Scientist: The target is a bacterial DUF4822 domain-containing protein, possibly a single domain of it: MKLKPIVAAVFALSTMMAFTAQANSTAKVEASAAVAKKLNAYEDIMVDKIWVTTEALDQDKKNVDPTNENVANFFGLAEYYPDGTFKMTTLDGKPKMQGDWSFSDDGKSRSITAKNDKGEVLFTRVVENVTVTPEEYTYRIYPAQDDKTKYFDIVHQVKK

The starting minibinder has 71 residues: QVIFSPEEKKARFEQAMLVARDIKDPKNKKKAIKFVSKVFNRFKADPKSVSSKELQDFEYYLVNRPFGPGA

Here is the predicted structure of the unmutated complex.
């Protein structure tokens, strides 16, 4: 029962990732204790900032119109909190998505678990991090899972 | 290649509908619900008409394109 929704969400919306969801079931009881978890050095770069999507670049490094269907969904504001939660809004400040986030230990990937207002898991997603600095965060998305030759780099800068 | 049972496919469609219903932008929510419903109705009418590969591609598209939840 409990595993079905998590398994379906993982299979439905992300690559075949290890089921940290079982650790998350245990971590749910320890969610208060996990609030004190230590961020890695790459995660420390992300917190206490508002990240604004400023542009999208294709595989040829050309600017992509923000309304292009492959990138439009990724334009917005993002905040990452030390307690392992995140919040995203549209560029004009309307609610967009929330849930849990982390970076891999080497900072090469971001994992999110999107949750609805009831705390139900909607989906999980992992993206490849391209640039993680105090001034710029960029990740790479692939519009088709089967084609790594076409991608978009989603560039974020710190809102003043 | 992953092969889903009909029961797994149904659960995945129900999850896709949950994702679509949570989209905050009203226009994208409406598009996403229509998109999921169209494929889910085809599955309900004939479960073999939606392969596991097609379902995986559909799920990927749902979260990575204009009516996805974002991020």
């Amino acid at each position: 029962m409990k595993l079905k929704p998590i398994v379906a969400a993982v299979f439905a919306l992300s690559t075949m990732m290890a089921f940290t969801a079982q650790a998350n079931s245990t971590a749910k009881v320890e969610a208060s204790a996990a609030v004190a978890k230590k961020l890695n050095a790459y995660e420390d770069i992300m917190v206490d900032k508002i990240w604004v999507t400023t542009e999208a670049l294709d595989q040829d490094k050309k600017n992509v119109d923000p309304t292009n269907e492959n990138v439009a969904n990724f334009f917005g504001l993002a905040e990452y909190y030390p307690d392992g939660t995140f919040k995203m809004t549209t560029l004009d400040g309307k609610p967009k998505m929330q849930g849990d986030w982390s970076f891999s230990d080497d900072g090469k990937s971001r994992s999110i678990t999107a949750k609805n207002d009831k705390g139900e898991v909607l989906f999980t997603r992992v993206v490849e991090n391209v640039t993680v600095t105090p001034e710029e965060y960029t990740y790479r998305i692939y519009p088709a899972q089967d084609d790594k030759t076409k991608y978009f780099d989603i560039v974020h800068q710190v809102k003043k | 290649q992953v092969i889903f049972s009909p029961e797994e496919k149904k659960a995945r469609f129900e999850q896709a509908m949950l994702v679509a219903r949570d989209i905050k932008d009203p226009k994208n929510k409406k598009k996403a619900i229509k998109f999921v419903s169209k494929v889910f109705n085809r599955f309900k009418a004939d479960p073999k008409s939606v392969s596991s590969k097609e379902l995986q591609d559909f799920e990927y598209y749902l979260v990575n394109r204009p009516f996805g939840p974002g991020a």

What does the site look like?

Colleague: All structures and outcomes here are model predictions, not measurements. The binder's first helix lies against target Leu122 and Phe123, its third helix runs past target Tyr142 to Asp146, and its tail reaches target Met88 and Met97.

Scientist: What does p.Asp22Asn + p.Phe67Tyr do?

Colleague: It is predicted to boost binding and becomes the parent sequence. In helix 1, Asn22 keeps aspartate's packing against target Asn116 and Leu122, while Tyr67 in helix 3, like phenylalanine, makes no lasting contact. Binder Lys24 gains a salt bridge to target Asp117. Removing a nearby negative charge may encourage that, but neither mutation is tested alone.

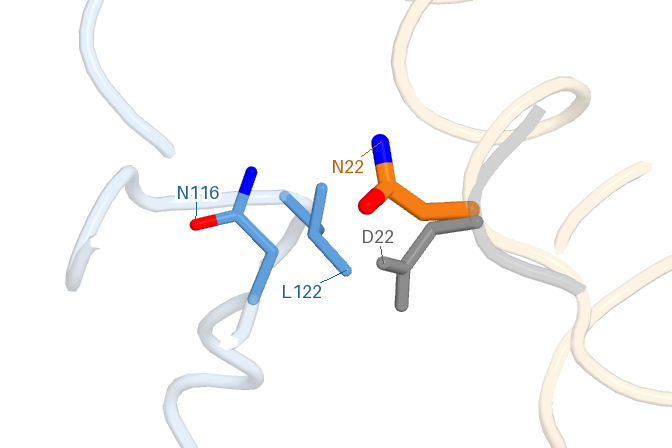
p.Asp22Asn beside target Asn116 and Leu122, with the old side chain gray, the new orange and target residues blue. In every panel, a dashed line is a polar contact in that particular model; the text counts only contacts that most of the models share.

Scientist: And p.Glu59Arg + p.Gly70Ser?

Colleague: The predicted effect is strongly negative. In helix 3, Glu59 grazes target Val10, and arginine loses that touch. In the tail, Ser70 trades glycine's light contacts for packing on target Phe74 and a backbone hydrogen bond to target Lys96. The charge reversal may outweigh those gains.

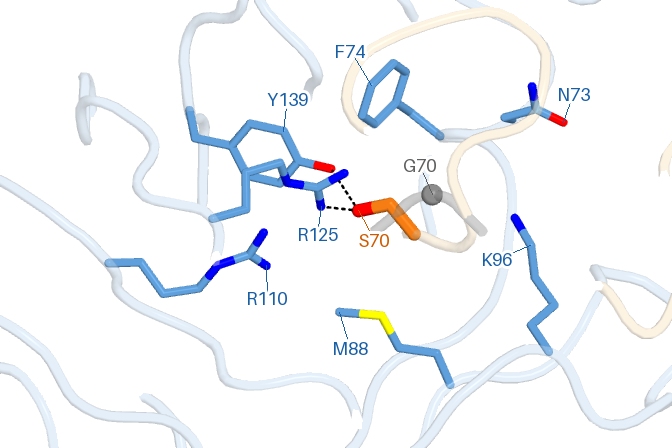
p.Gly70Ser near target Phe74 and Lys96.

Scientist: What about p.Arg12Phe in helix 1?

Colleague: It is expected to hurt. Arginine packs against target Val10, whereas phenylalanine leans on target Phe11. Pairing aromatic rings looks reasonable, so the contacts leave this unexplained.

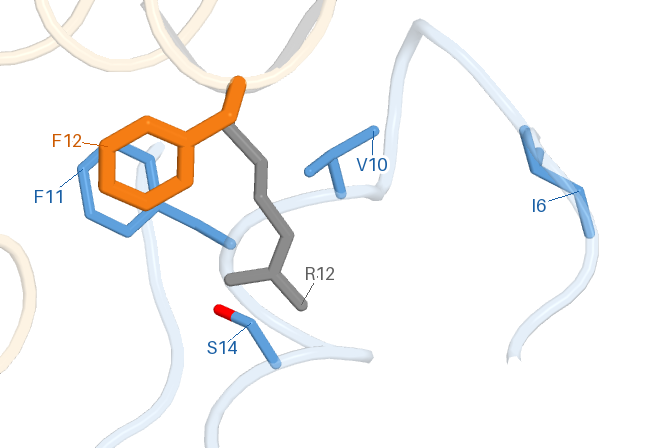
p.Arg12Phe with target Val10 and Phe11.

Scientist: How does p.Glu59Pro + p.Leu62Glu fare?

Colleague: That design is predicted to bind far worse. Pro59 loses target Val10, and Glu62 only brushes target Asn73 where leucine had no stable contact. The binder moves, breaking hydrogen bonds from its Tyr60 and Arg65 to target Tyr142 and Asn70, respectively. Proline may distort helix 3.

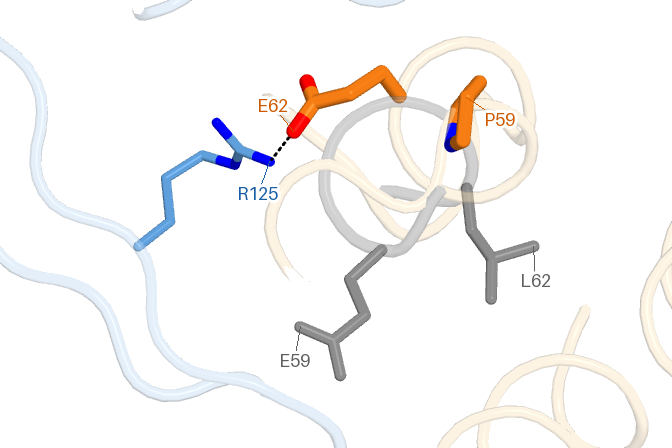
p.Glu59Pro + p.Leu62Glu near target Arg125, with the old binder superimposed on the new pose.

Scientist: Suppose the step is p.Gln15Asn + p.Val63Thr?

Colleague: It is expected to reduce affinity sharply. Gln15 in helix 1 packs on target Phe11 and hydrogen-bonds to the backbone of target Val121 and Leu122. Asparagine loses these interactions, probably being too short. In helix 3, the more polar Thr63 keeps valine's packing on target Phe123 but loses Phe11. Either could contribute.

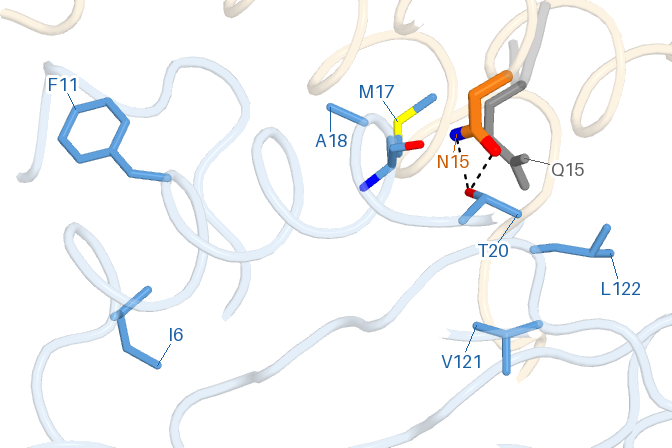
p.Gln15Asn with target Phe11, Val121 and Leu122.

Scientist: And p.Glu59Ser + p.Ala71Trp?

Colleague: The predicted effect is negative. Ser59 meets target Met17 instead of Val10. At the tail's end, tryptophan adds packing on target Met97 and Ile112 but loses alanine's backbone hydrogen bond to target Tyr139. Their separate effects are unknown.

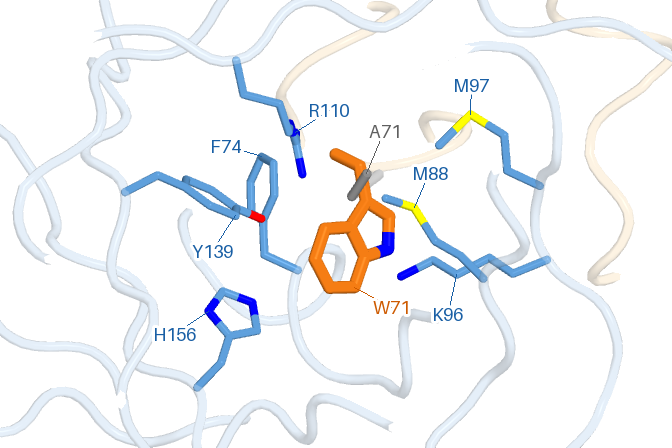
p.Ala71Trp near target Met88, Met97 and Tyr139.

Scientist: What does p.Gln15Leu do alone?

Colleague: It is predicted to diminish binding. Leucine packs against target Leu122 but cannot reproduce glutamine's hydrogen bonds to the target backbone. Together with the asparagine result, this suggests the position needs both reach and an amide.

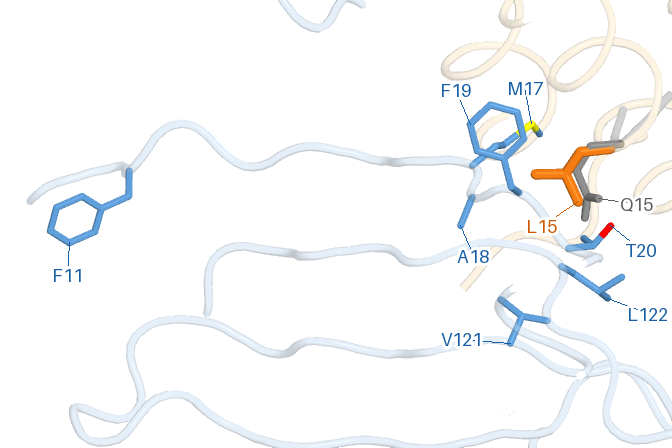
p.Gln15Leu with target Phe11, Val121 and Leu122.

Scientist: And p.Glu59Lys alone?

Colleague: It is expected to hurt badly. Lysine has no persistent contact, and the binder shifts, its Lys31 pairing with target Glu69. Losing a graze on target Val10 hardly explains this. Every replacement here so far removes the negative charge, which may be what matters.

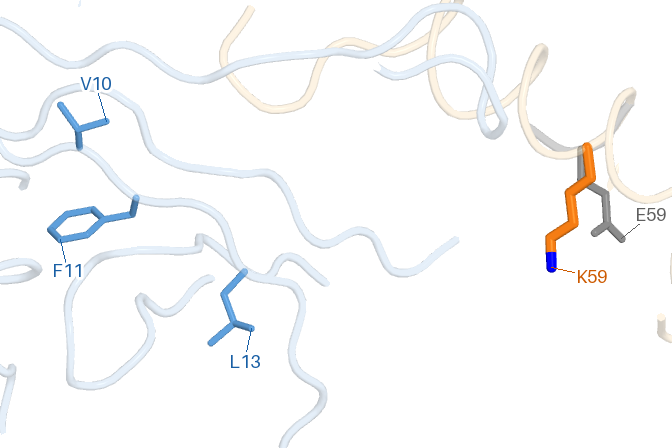
p.Glu59Lys near target Val10 and Phe11.

Scientist: What about p.Asn22His + p.Leu62Met?

Colleague: The pair is predicted to bind worse. His22 keeps asparagine's packing and hydrogen-bonds to target Asn116, while position 62 still lacks firm contact. However, binder Lys24 loses its salt bridge to target Asp117, possibly the greater cost.

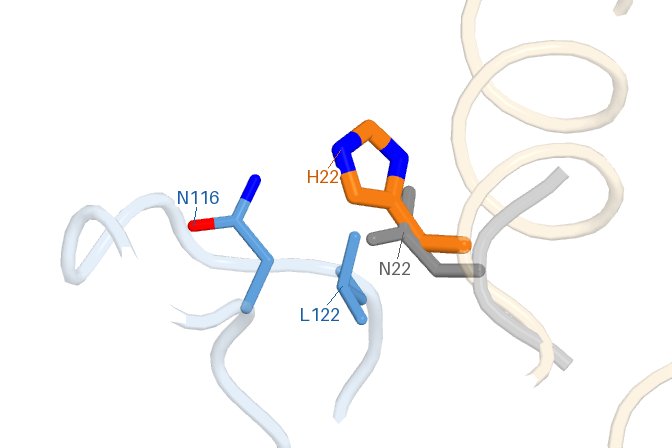
p.Asn22His beside target Asn116 and Leu122.

Scientist: How about p.Gln56Glu in helix 3?

Colleague: The predicted effect is neutral, so the parent sequence stays. Glutamine only skims target Gln145, and glutamate makes no regular contact, so little seems to depend on it.

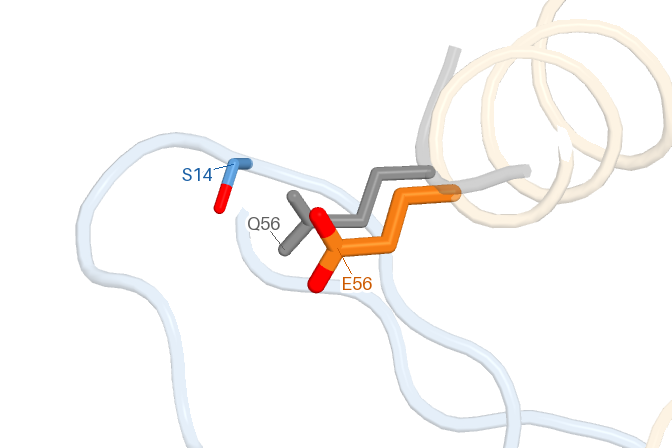
p.Gln56Glu with target Ser14.

Scientist: And p.Leu18Ile + p.Asp57Ser?

Colleague: They are expected to reduce affinity. Leu18 in helix 1 packs against target Leu122, which isoleucine scarcely reaches, and the pose changes. Position 57 in helix 3 grazes target Gln145 either way. Isoleucine's earlier branching may fit less well, though it isn't tested separately.

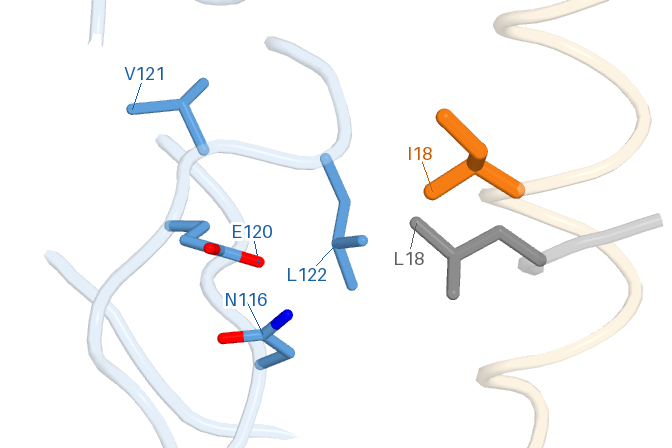
p.Leu18Ile near target Val121 and Leu122.

Scientist: What happens with p.Pro66Phe in helix 3?

Colleague: It is expected to enhance affinity and joins the parent sequence. Proline packs on target Glu69, while phenylalanine merely brushes target Asn73. The binder resettles: its Asn64 hydrogen-bonds to the backbone of target Tyr142, and its Tyr67 replaces its Pro69 against target Met97. The benefit may come from releasing proline's backbone constraint.

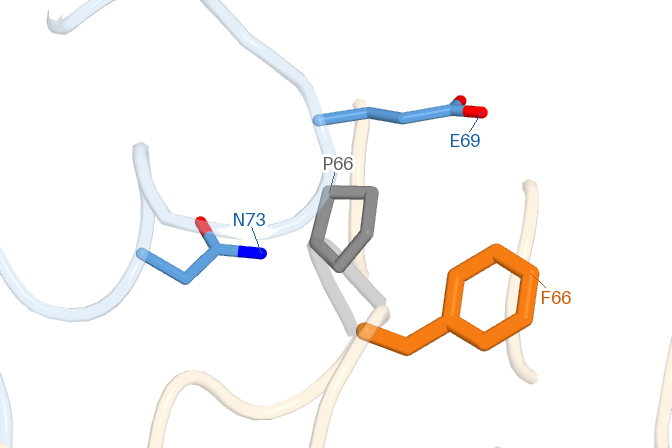
p.Pro66Phe with target Glu69 and Asn73.

Scientist: And p.Ala11Lys + p.Tyr60Asn?

Colleague: They are predicted to diminish binding. Position 11 in helix 1 stays clear of the target. Tyr60 packs along target Tyr142, Ala144 and Gln145 and hydrogen-bonds to the Tyr142 backbone. Asparagine manages only glancing contacts and the binder moves, suggesting that this loop needs the larger ring.

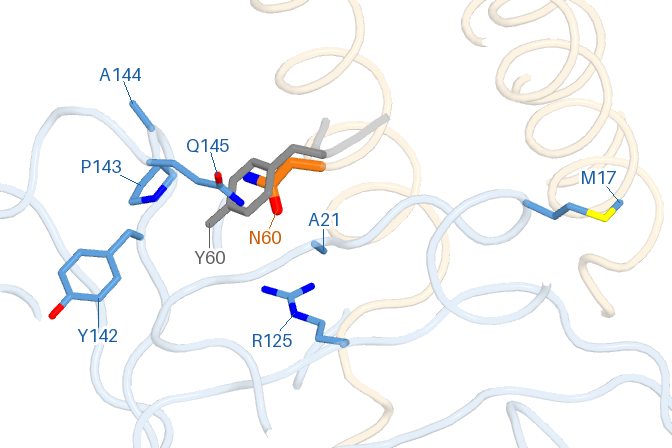
p.Tyr60Asn beside target Tyr142, Ala144 and Gln145.

Scientist: What about p.Lys29Arg in helix 2?

Colleague: Predicted binding is essentially unchanged, and the mutation isn't kept. Both residues are positive, and neither engages the target.

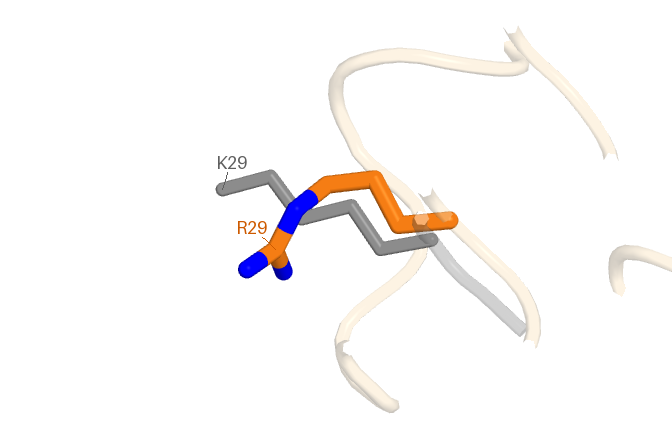
p.Lys29Arg, with no target residue close enough to draw.

Scientist: And p.Glu59Lys + p.Phe66Ile?

Colleague: The predicted effect is heavily negative. Neither residue at 59 holds a contact, and position 66 still grazes target Asn73. Yet the pose shifts, and binder Asn64 and Pro69 let go of target Tyr142 and Phe123, respectively. Given its earlier result alone, Lys59 is the likelier cause.

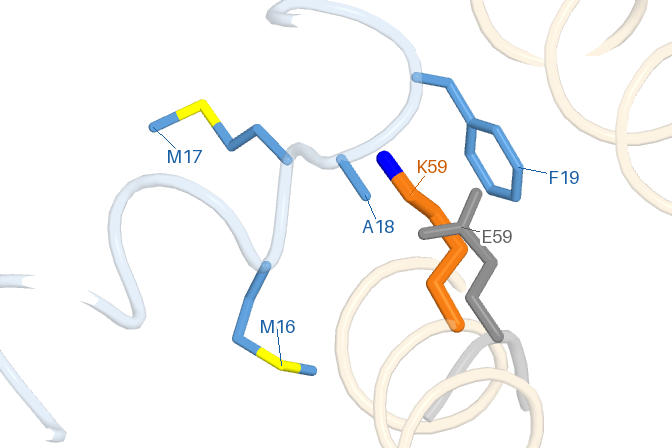
p.Glu59Lys near target Met16, Met17, Ala18 and Phe19.

Scientist: How does p.Arg12Asn + p.Asn64Phe fare?

Colleague: It is expected to help and becomes the parent sequence. Asn12 lightly touches target Phe11, where arginine now has no stable contact. In helix 3, Phe64 gives up asparagine's hydrogen bonds to target Arg125 and Tyr142 but packs among target Asn70, Phe74, Ile141, Tyr142 and Pro143. Filling that largely hydrophobic patch plausibly explains the gain, although Asn12 may contribute.

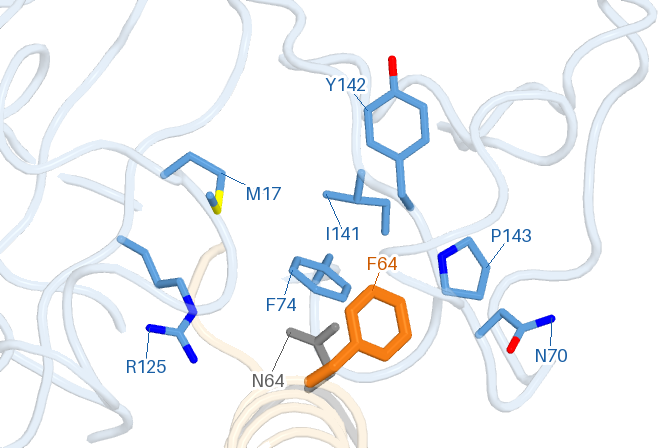
p.Asn64Phe among target Asn70, Phe74, Ile141, Tyr142 and Pro143.

Scientist: Which design is best overall?

Colleague: The one carrying p.Arg12Asn + p.Asp22Asn + p.Asn64Phe + p.Pro66Phe + p.Phe67Tyr, predicted to bind far better than the start, with a confidently modelled interface: QVIFSPEEKKANFEQAMLVARNIKDPKNKKKAIKFVSKVFNRFKADPKSVSSKELQDFEYYLVFRFYGPGA

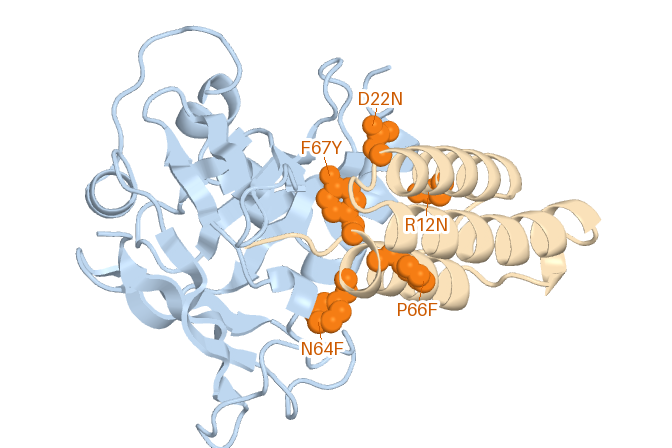
The final complex, with the target pale blue, the binder pale orange and side chains that differ from the start as orange spheres.

Scientist: So what does this target want?

Colleague: The predictions favor hydrophobic binder residues, Leu18, Val19, Val63 and Tyr67, over target Leu122 and Phe123, and aromatics at binder positions 60 and 64 around target Tyr142. Binder Gln15 supplies a long amide that reaches the target backbone, and binder Lys24 and Lys53 pair with target Asp117 and Asp146, respectively. Binder Glu59 forms a salt bridge with target Arg125 in the final model, which may explain why every design replacing it is predicted to bind worse. The predictions argue against reversing that charge, putting leucine at binder position 15 or phenylalanine at 12, and restoring proline at 66.